Our target is a SEL1-like repeat protein from bacteria, shown here as a sequence that may be only one domain of it. SEL1-like repeats are built from paired helices, and they often serve as platforms for other proteins. Our binder is a nanobody, a single antibody domain, numbered straight along the chain.

Target sequence: MRTSIVVISCVLLSANAALAQDCKDGLAAYATEDYPKAVTIFQPLAAKGDDCAQYQLGEMYMQGKGVPQDKARALELFKKAAAQGNQKAKLMAGFLERK

Starting binder sequence: EVQLVESGGGQVETGGSLRLSCQASGSSISLYDTAWFRQRPGKEREFVATISGRTGSTTYGSSVKGRFTISRDNAKSTVYLQMNSLKPEDTAVYYCYAQDDDYDSWGQGTQVTVSS

The two are predicted to dock like this:
Amino acid sequence: MRTSIVVISCVLLSANAALAQDCKDGLAAYATEDYPKAVTIFQPLAAKGDDCAQYQLGEMYMQGKGVPQDKARALELFKKAAAQGNQKAKLMAGFLERK
Amino acid sequence: EVQLVESGGGQVETGGSLRLSCQASGSSISLYDTAWFRQRPGKEREFVATISGRTGSTTYGSSVKGRFTISRDNAKSTVYLQMNSLKPEDTAVYYCYAQDDDYDSWGQGTQVTVSS
């Protein structure tokens, strides 16, 4: 029996069970100032293209909340969210890039 | 080039309200995405609220959502920030900010002080 097949099956089941969290869950953690938890929620959502999470994680990088401050990383995230029509992210990308 | 002048700052008790105004001159406010930022003592400027020039859509920072309302009057070329349920943590210099594709502009800021 191949170990890879069993691992793939477990990953598929875990993926179906793991679709519970959204940007609102990350915002709730942020509101209680649990920044490590907010980052752990926002990061996978941002990687999947969730523009709300991309914006919020960008703001956290800009201010150094739950992650070390990194304005270049913040700008990258704001641009991804802005490309999806996120209004706050468009404003913040322009703010960071201003000439 | 748009020029921005804020007004309406001052001192208010916890739980009170203030309305900030940002009057634009030199160009129509509707040509810009307009925002309020604030700078609390010892902190960097932080986003408060924005209103889209094109659509009039509004969005808020999480710490002010439900308490603050951004709005505009295009005929007066003015953007407002209605601040309700004020807390000492809202004490800051509030800045009006406007941007388009090429330029941005800042007002000089207005002080808001919330006493306990």

How does the starting design sit? Its centre is greasy. Binder residues A35, F37, F47, Y97 and W106 cover a target patch made of L91, M92 and F95. Charged pairs surround it: binder D33 with target K90, and binder E44 with target K71, while E44 also hydrogen-bonds to target Q69. In CDR3, Q99 hydrogen-bonds to the backbone of target L91 and D104 lies against target R98. In CDR2, T59 rests on target K88. This is the first template, and each variant is compared with the best design so far. Every structure and every verdict here is computed, not measured at the bench.

## Q99T, in CDR3

What happens to binding in the Q99T variant?

Prediction: It likely goes down. The template stays as it is. Q99 touches target L91 twice over, with a side-chain hydrogen bond to its backbone and with packing. For T99 the model settles on no reliable placement, so we can't read its new contacts. Threonine is polar too, but shorter, and it may not reach as well.

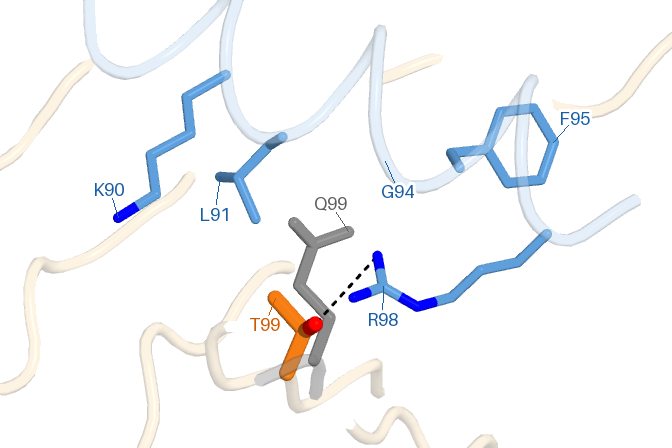
Close-up of Q99T, with the old side chain in gray, the new one in orange and target residues K90, L91, G94, F95 and R98 in blue. The close-ups each come from a single predicted structure, whose polar contacts are dashed; the text goes by what most predictions agree on, which may be fewer bonds.

## Y97V, in CDR3

If it isn't too much trouble, could you say whether Y97V is likely to hurt the interaction with the target?

Prediction: Yes, it likely hurts it badly, and the template is kept. Y97 lies against target L91, in the greasy centre. Valine is also greasy, but it is smaller and has no aromatic ring, so it probably covers less of the patch. The variant's pose is too uncertain to show what V97 does instead.

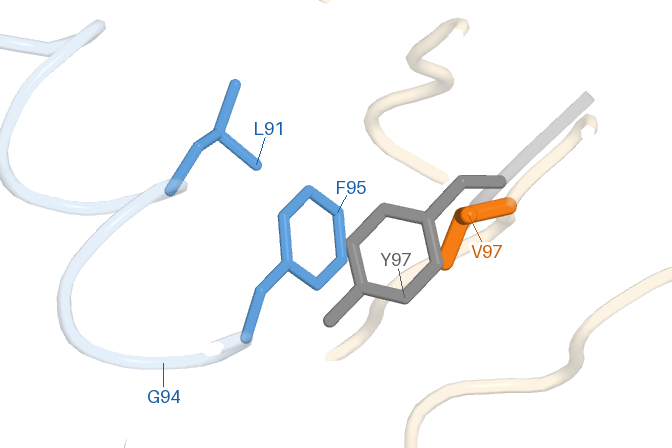
Close-up of Y97V beside target residues L91, G94 and F95.

## D100G, in CDR3

Does D100G reduce the binder's affinity for the target?

Prediction: No, it raises it, and G100 enters the template. D100 has no steady contact with the target, even though it carries a negative charge. Once it becomes glycine, the backbone at position 100 hydrogen-bonds to target R98. Glycine has no side chain and is unusually flexible, which may let the loop settle there.

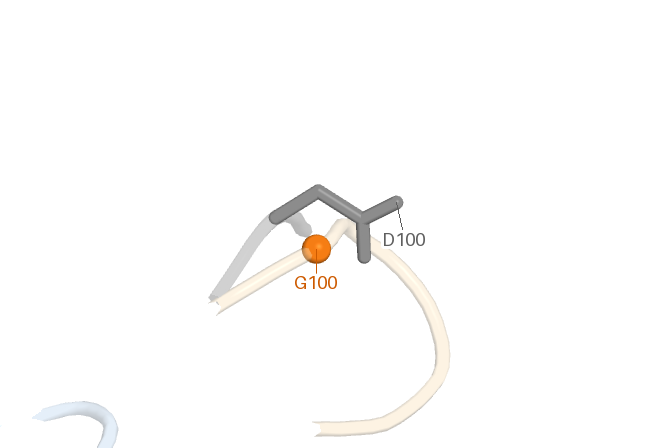
Close-up of D100G, where no target residue is near enough to be drawn.

## Y97R, in CDR3

Could Y97R boost the binder's hold on the target?

Prediction: No, it likely reduces binding by a wide margin, so the template does not change. We are back at the tyrosine that packs on target L91. Arginine is long but positively charged, and a charge is poorly suited to a greasy surface. The target also has several positive residues nearby, K90 and R98 among them. No trustworthy pose emerges for R97.

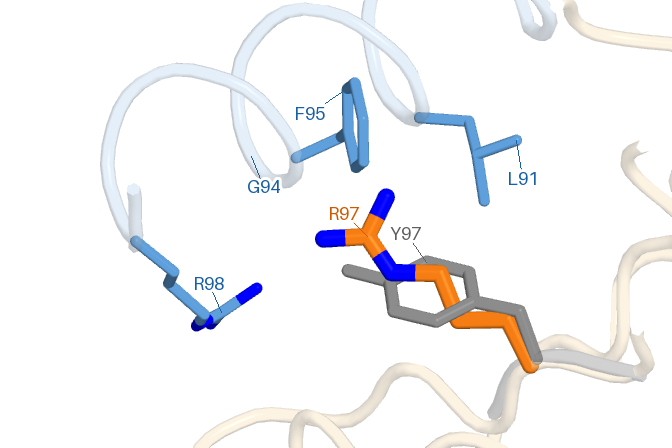
Close-up of Y97R, laid onto the earlier design's pose, with target residues L91, G94, F95 and R98.

## Y97Q, in CDR3

If Y97Q went into the binder, would the complex with the target be more or less stable?

Prediction: Much less stable, and the mutation is dropped. Glutamine removes the charge problem but is still polar and has no ring, so it is likely a weak partner for target L91. Its pose can't be trusted in detail either. Compare the three replacements at 97: one small and greasy, one charged, one polar and neutral. None does the tyrosine's job in the model.

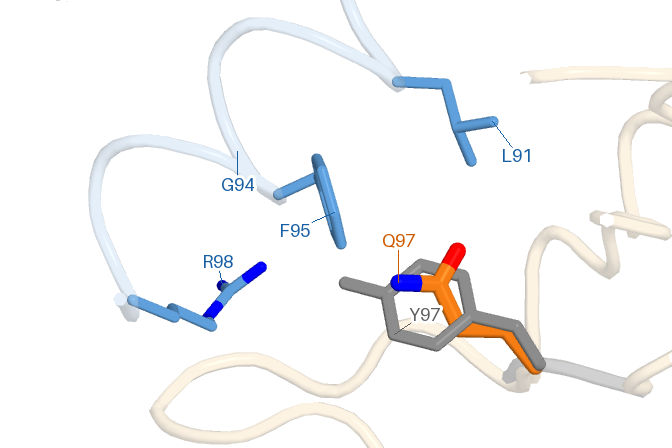
Close-up of Y97Q, laid onto the earlier design's pose, with target residues L91, G94, F95 and R98.

## D104L, in CDR3

What happens to binding in the D104L variant?

Prediction: It likely goes down sharply, and D104 stays in the template. This aspartate lies against target R98, negative beside positive. Leucine is greasy and uncharged, so it can't offer that match, which is a plausible reason for the drop. The model gives no dependable position for L104.

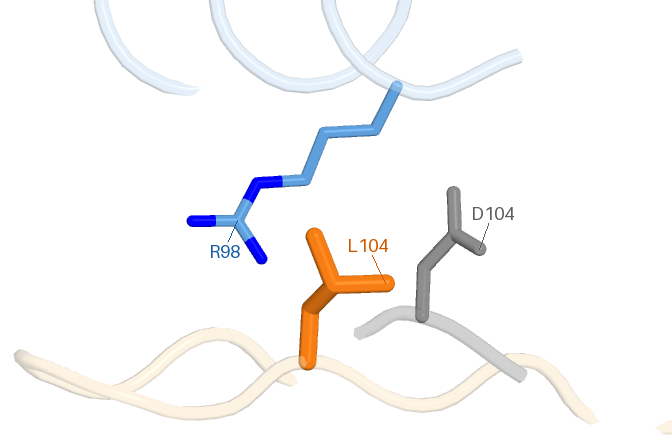
Close-up of D104L beside target residue R98.

## G100H, in CDR3

Could you tell me, if it isn't too much trouble, whether G100H is likely to hurt the interaction with the target?

Prediction: Yes, it likely hurts it, and G100 is retained. The backbone hydrogen bond from position 100 to target R98 disappears, and H100 finds no steady contact of its own. Yet R98 gains other partners: a backbone hydrogen bond from D102 and a salt bridge with D104. Those gains evidently don't compensate. Perhaps a bulky side chain at 100 costs the loop its preferred shape.

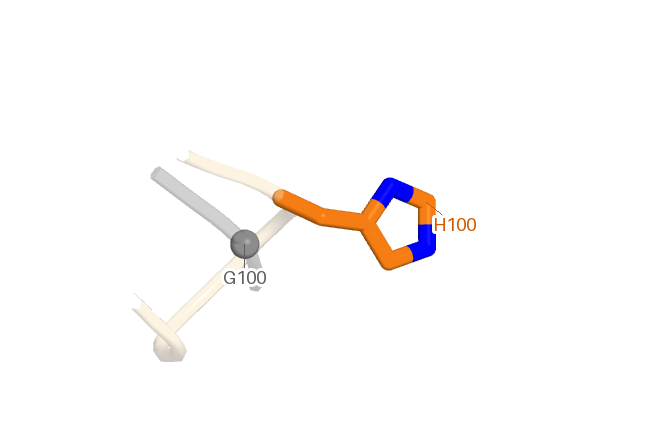
Close-up of G100H, where no target residue is near enough to be drawn.

## Q99Y, in CDR3

Does Q99Y reduce the binder's affinity for the target?

Prediction: Yes, it reduces it greatly, and the template remains. In the current template, Q99 packs on target G94 and R98 as well as L91, and still hydrogen-bonds to the L91 backbone. Tyrosine is much bulkier and may not fit the same space. Its pose is unclear, so that remains a guess.

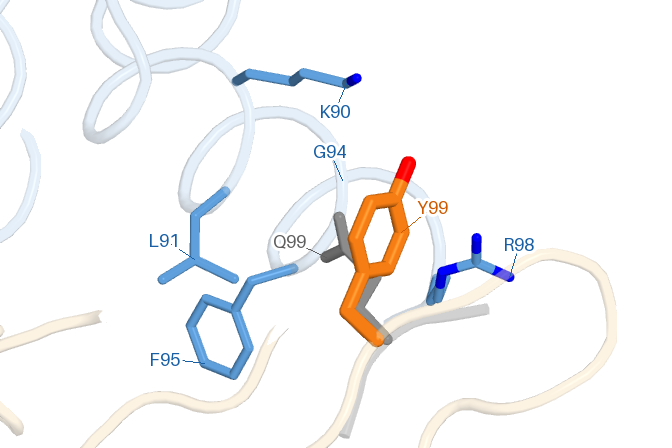
Close-up of Q99Y with target residues K90, L91, G94, F95 and R98.

## S52N, in CDR2

Could S52N boost the binder's hold on the target?

Prediction: No, it likely reduces binding, and S52 is kept. This one deserves a pause. S52 only grazes target Q87, whereas N52 makes a hydrogen bond to it. By contacts alone we might expect a gain, and nothing in them explains the loss. One new hydrogen bond is no guarantee.

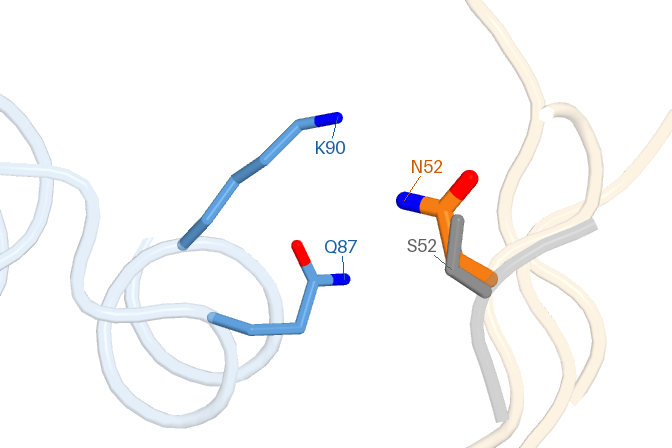
Close-up of S52N with target residues Q87 and K90.

## T50H, in CDR2

If T50H went into the binder, would the complex be more or less stable?

Prediction: Less stable, so the template carries on without it. T50 packs on target Q87, while H50 packs on target L91 instead. Elsewhere, binder D33 loses its salt bridge with target K90. Losing that charged pair may outweigh the new packing on L91.

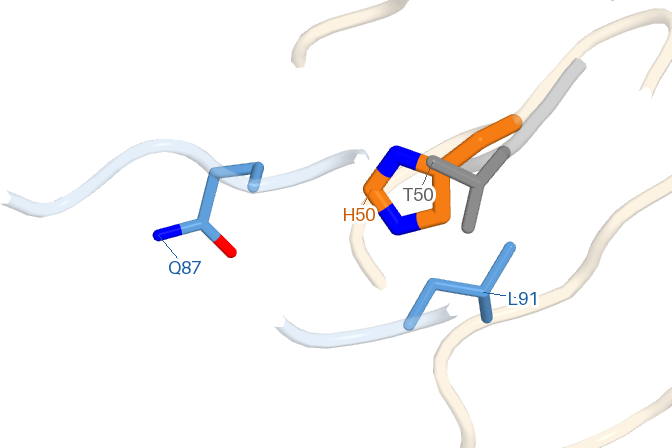
Close-up of T50H with target residues Q87 and L91.

## G100L, in CDR3

What happens to binding in the G100L variant?

Prediction: It likely goes down, and glycine keeps its place. As with histidine, the backbone hydrogen bond to target R98 is lost and the new side chain has no steady contact. Two gains appear elsewhere, S57 hydrogen-bonding to target Q87 and D104 forming a salt bridge with R98, but they don't rescue the variant. Aspartate, histidine and leucine all lack the backbone bond that glycine makes, which suggests that having no side chain is what helps.

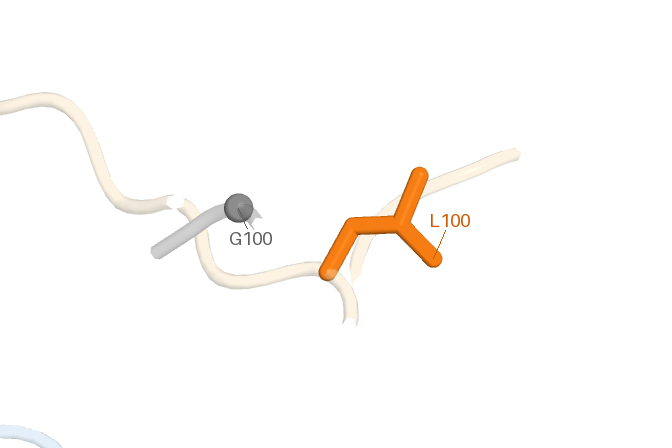
Close-up of G100L, where no target residue is near enough to be drawn.

## I51L, in CDR2

Is I51L likely to hurt the interaction with the target, if I may ask?

Prediction: Yes, it likely hurts it, and I51 stays. The two side chains are equally greasy and nearly the same size. I51 brushes target Q87, and L51 has no steady contact. S57 gains a hydrogen bond to Q87, but E44, over in the framework, loses both its hydrogen bond to target Q69 and its salt bridge with target K71. Those losses may explain the drop, though how position 51 causes them isn't clear.

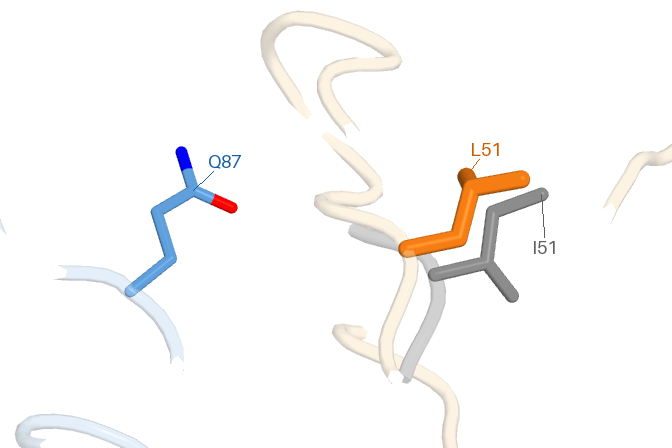
Close-up of I51L beside target residue Q87.

## T58A, in CDR2

Does T58A reduce the binder's affinity for the target?

Prediction: No, it raises it, and A58 joins G100 in the template. The residue itself hardly changes its role, since both T58 and A58 only skim target Q87. The gains are next door: T50 now packs on target L91, and S57 hydrogen-bonds to Q87. Alanine is smaller, which may give these neighbours room to settle.

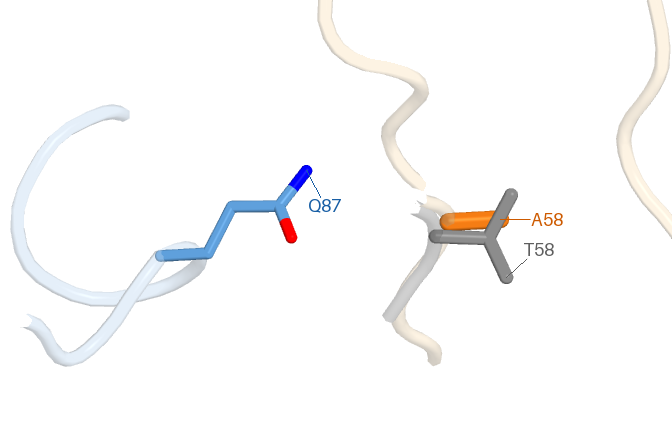
Close-up of T58A beside target residue Q87.

## Q99L, in CDR3

Could Q99L boost the binder's hold on the target?

Prediction: No, it likely reduces binding heavily, and Q99 holds its position. This is an instructive swap, because L99 still packs on target L91, G94 and R98. What it can't keep is the hydrogen bond to the L91 backbone, as leucine has no polar group to make it. Contacts also vanish elsewhere: F47 with M92, T59 with Q87, and the Y60 backbone bond to K88. Packing alone seems insufficient here.

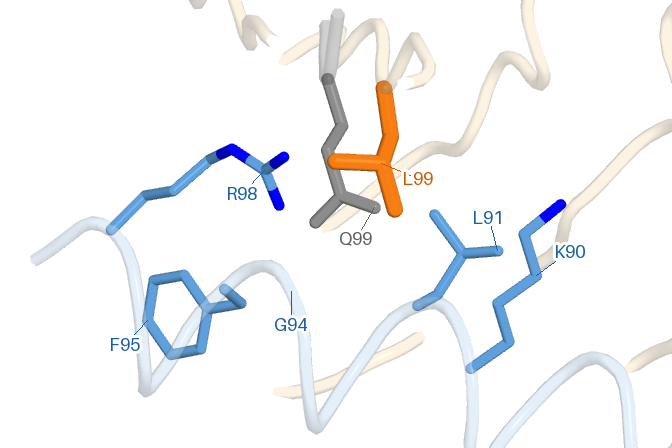
Close-up of Q99L with target residues K90, L91, G94, F95 and R98.

## T59D, in CDR2

If T59D went into the binder, would the complex be more or less stable?

Prediction: More stable, and D59 enters the template. T59 already packs on target Q87 and K88. D59 keeps that packing and adds a salt bridge with K88 and a hydrogen bond to the K88 backbone. A negative side chain facing a positive lysine is a likely source of the gain.

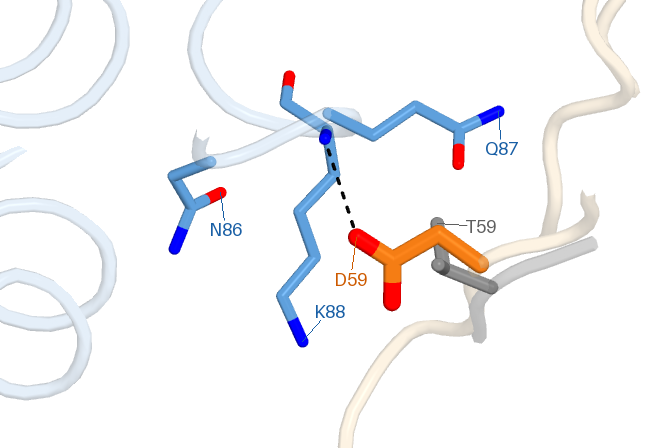
Close-up of T59D with target residues N86, Q87 and K88.

## Q99D, in CDR3

What happens to binding in the Q99D variant?

Prediction: It likely goes down steeply, and the template stands. D99 does form a salt bridge with target R98. In exchange, it gives up the hydrogen bond to the L91 backbone and the packing on L91, G94 and R98. Aspartate is shorter than glutamine and charged, so it is probably a poor match for greasy L91.

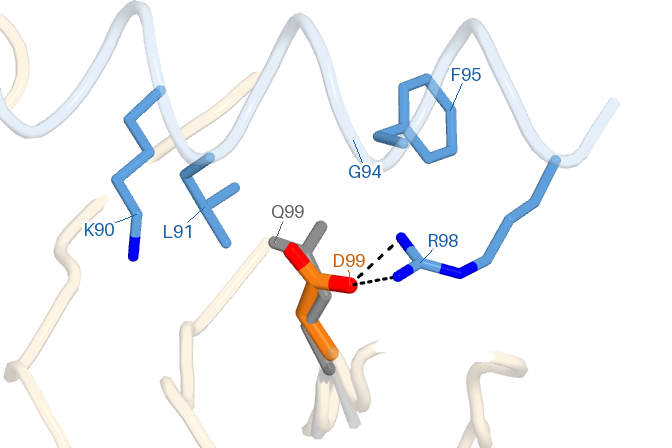
Close-up of Q99D with target residues K90, L91, G94, F95 and R98.

The best design is therefore the starting binder with D100G/T58A/T59D, predicted to be far better than the start, with a confidently modelled interface.

Final binder sequence: EVQLVESGGGQVETGGSLRLSCQASGSSISLYDTAWFRQRPGKEREFVATISGRTGSADYGSSVKGRFTISRDNAKSTVYLQMNSLKPEDTAVYYCYAQGDDYDSWGQGTQVTVSS

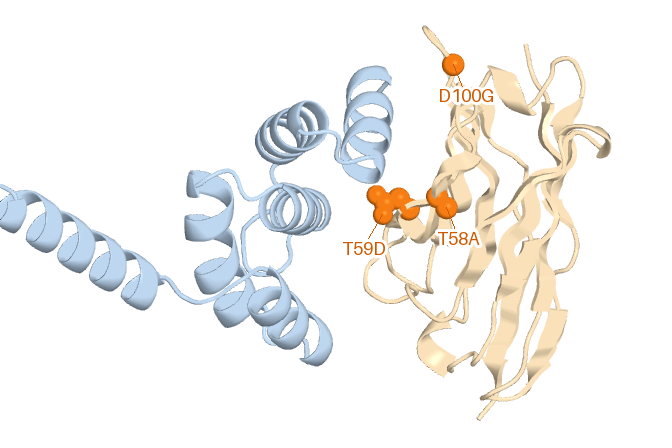
The whole final complex, with the target in pale blue, the binder in pale orange and the side chains that differ from the start as orange spheres.

## What this target wants from a binder

The predictions favor a greasy, largely aromatic centre over target L91, M92 and F95. Y97 is the tested part of it, and valine, arginine and glutamine all fail there, so keep the aromatic ring. F37, F47, A35 and W106 share the patch but were never varied, so their importance is only inferred.

Position 99 favors a side chain that both packs and hydrogen-bonds to the L91 backbone. Glutamine does both. Threonine, tyrosine, leucine and aspartate are all predicted to be worse, so avoid trading either role for the other. Position 100 favors glycine, whose backbone reaches target R98.

Around the rim the target is rich in positive charge, and negative binder residues suit it where they fit: D59 at K88, D33 at K90, E44 at K71 and D104 near R98. Charge must still be placed with care, as D99 shows. One mismatch remains, with binder R40 close to target K65, like charge near like.

In CDR2, small A58 is favored, while changes at 50, 51 and 52 are predicted to weaken binding even when they add a contact. The broader lesson is to ask what a mutation disturbs as well as what it gains. Whether any of these designs truly binds remains for experiment to show.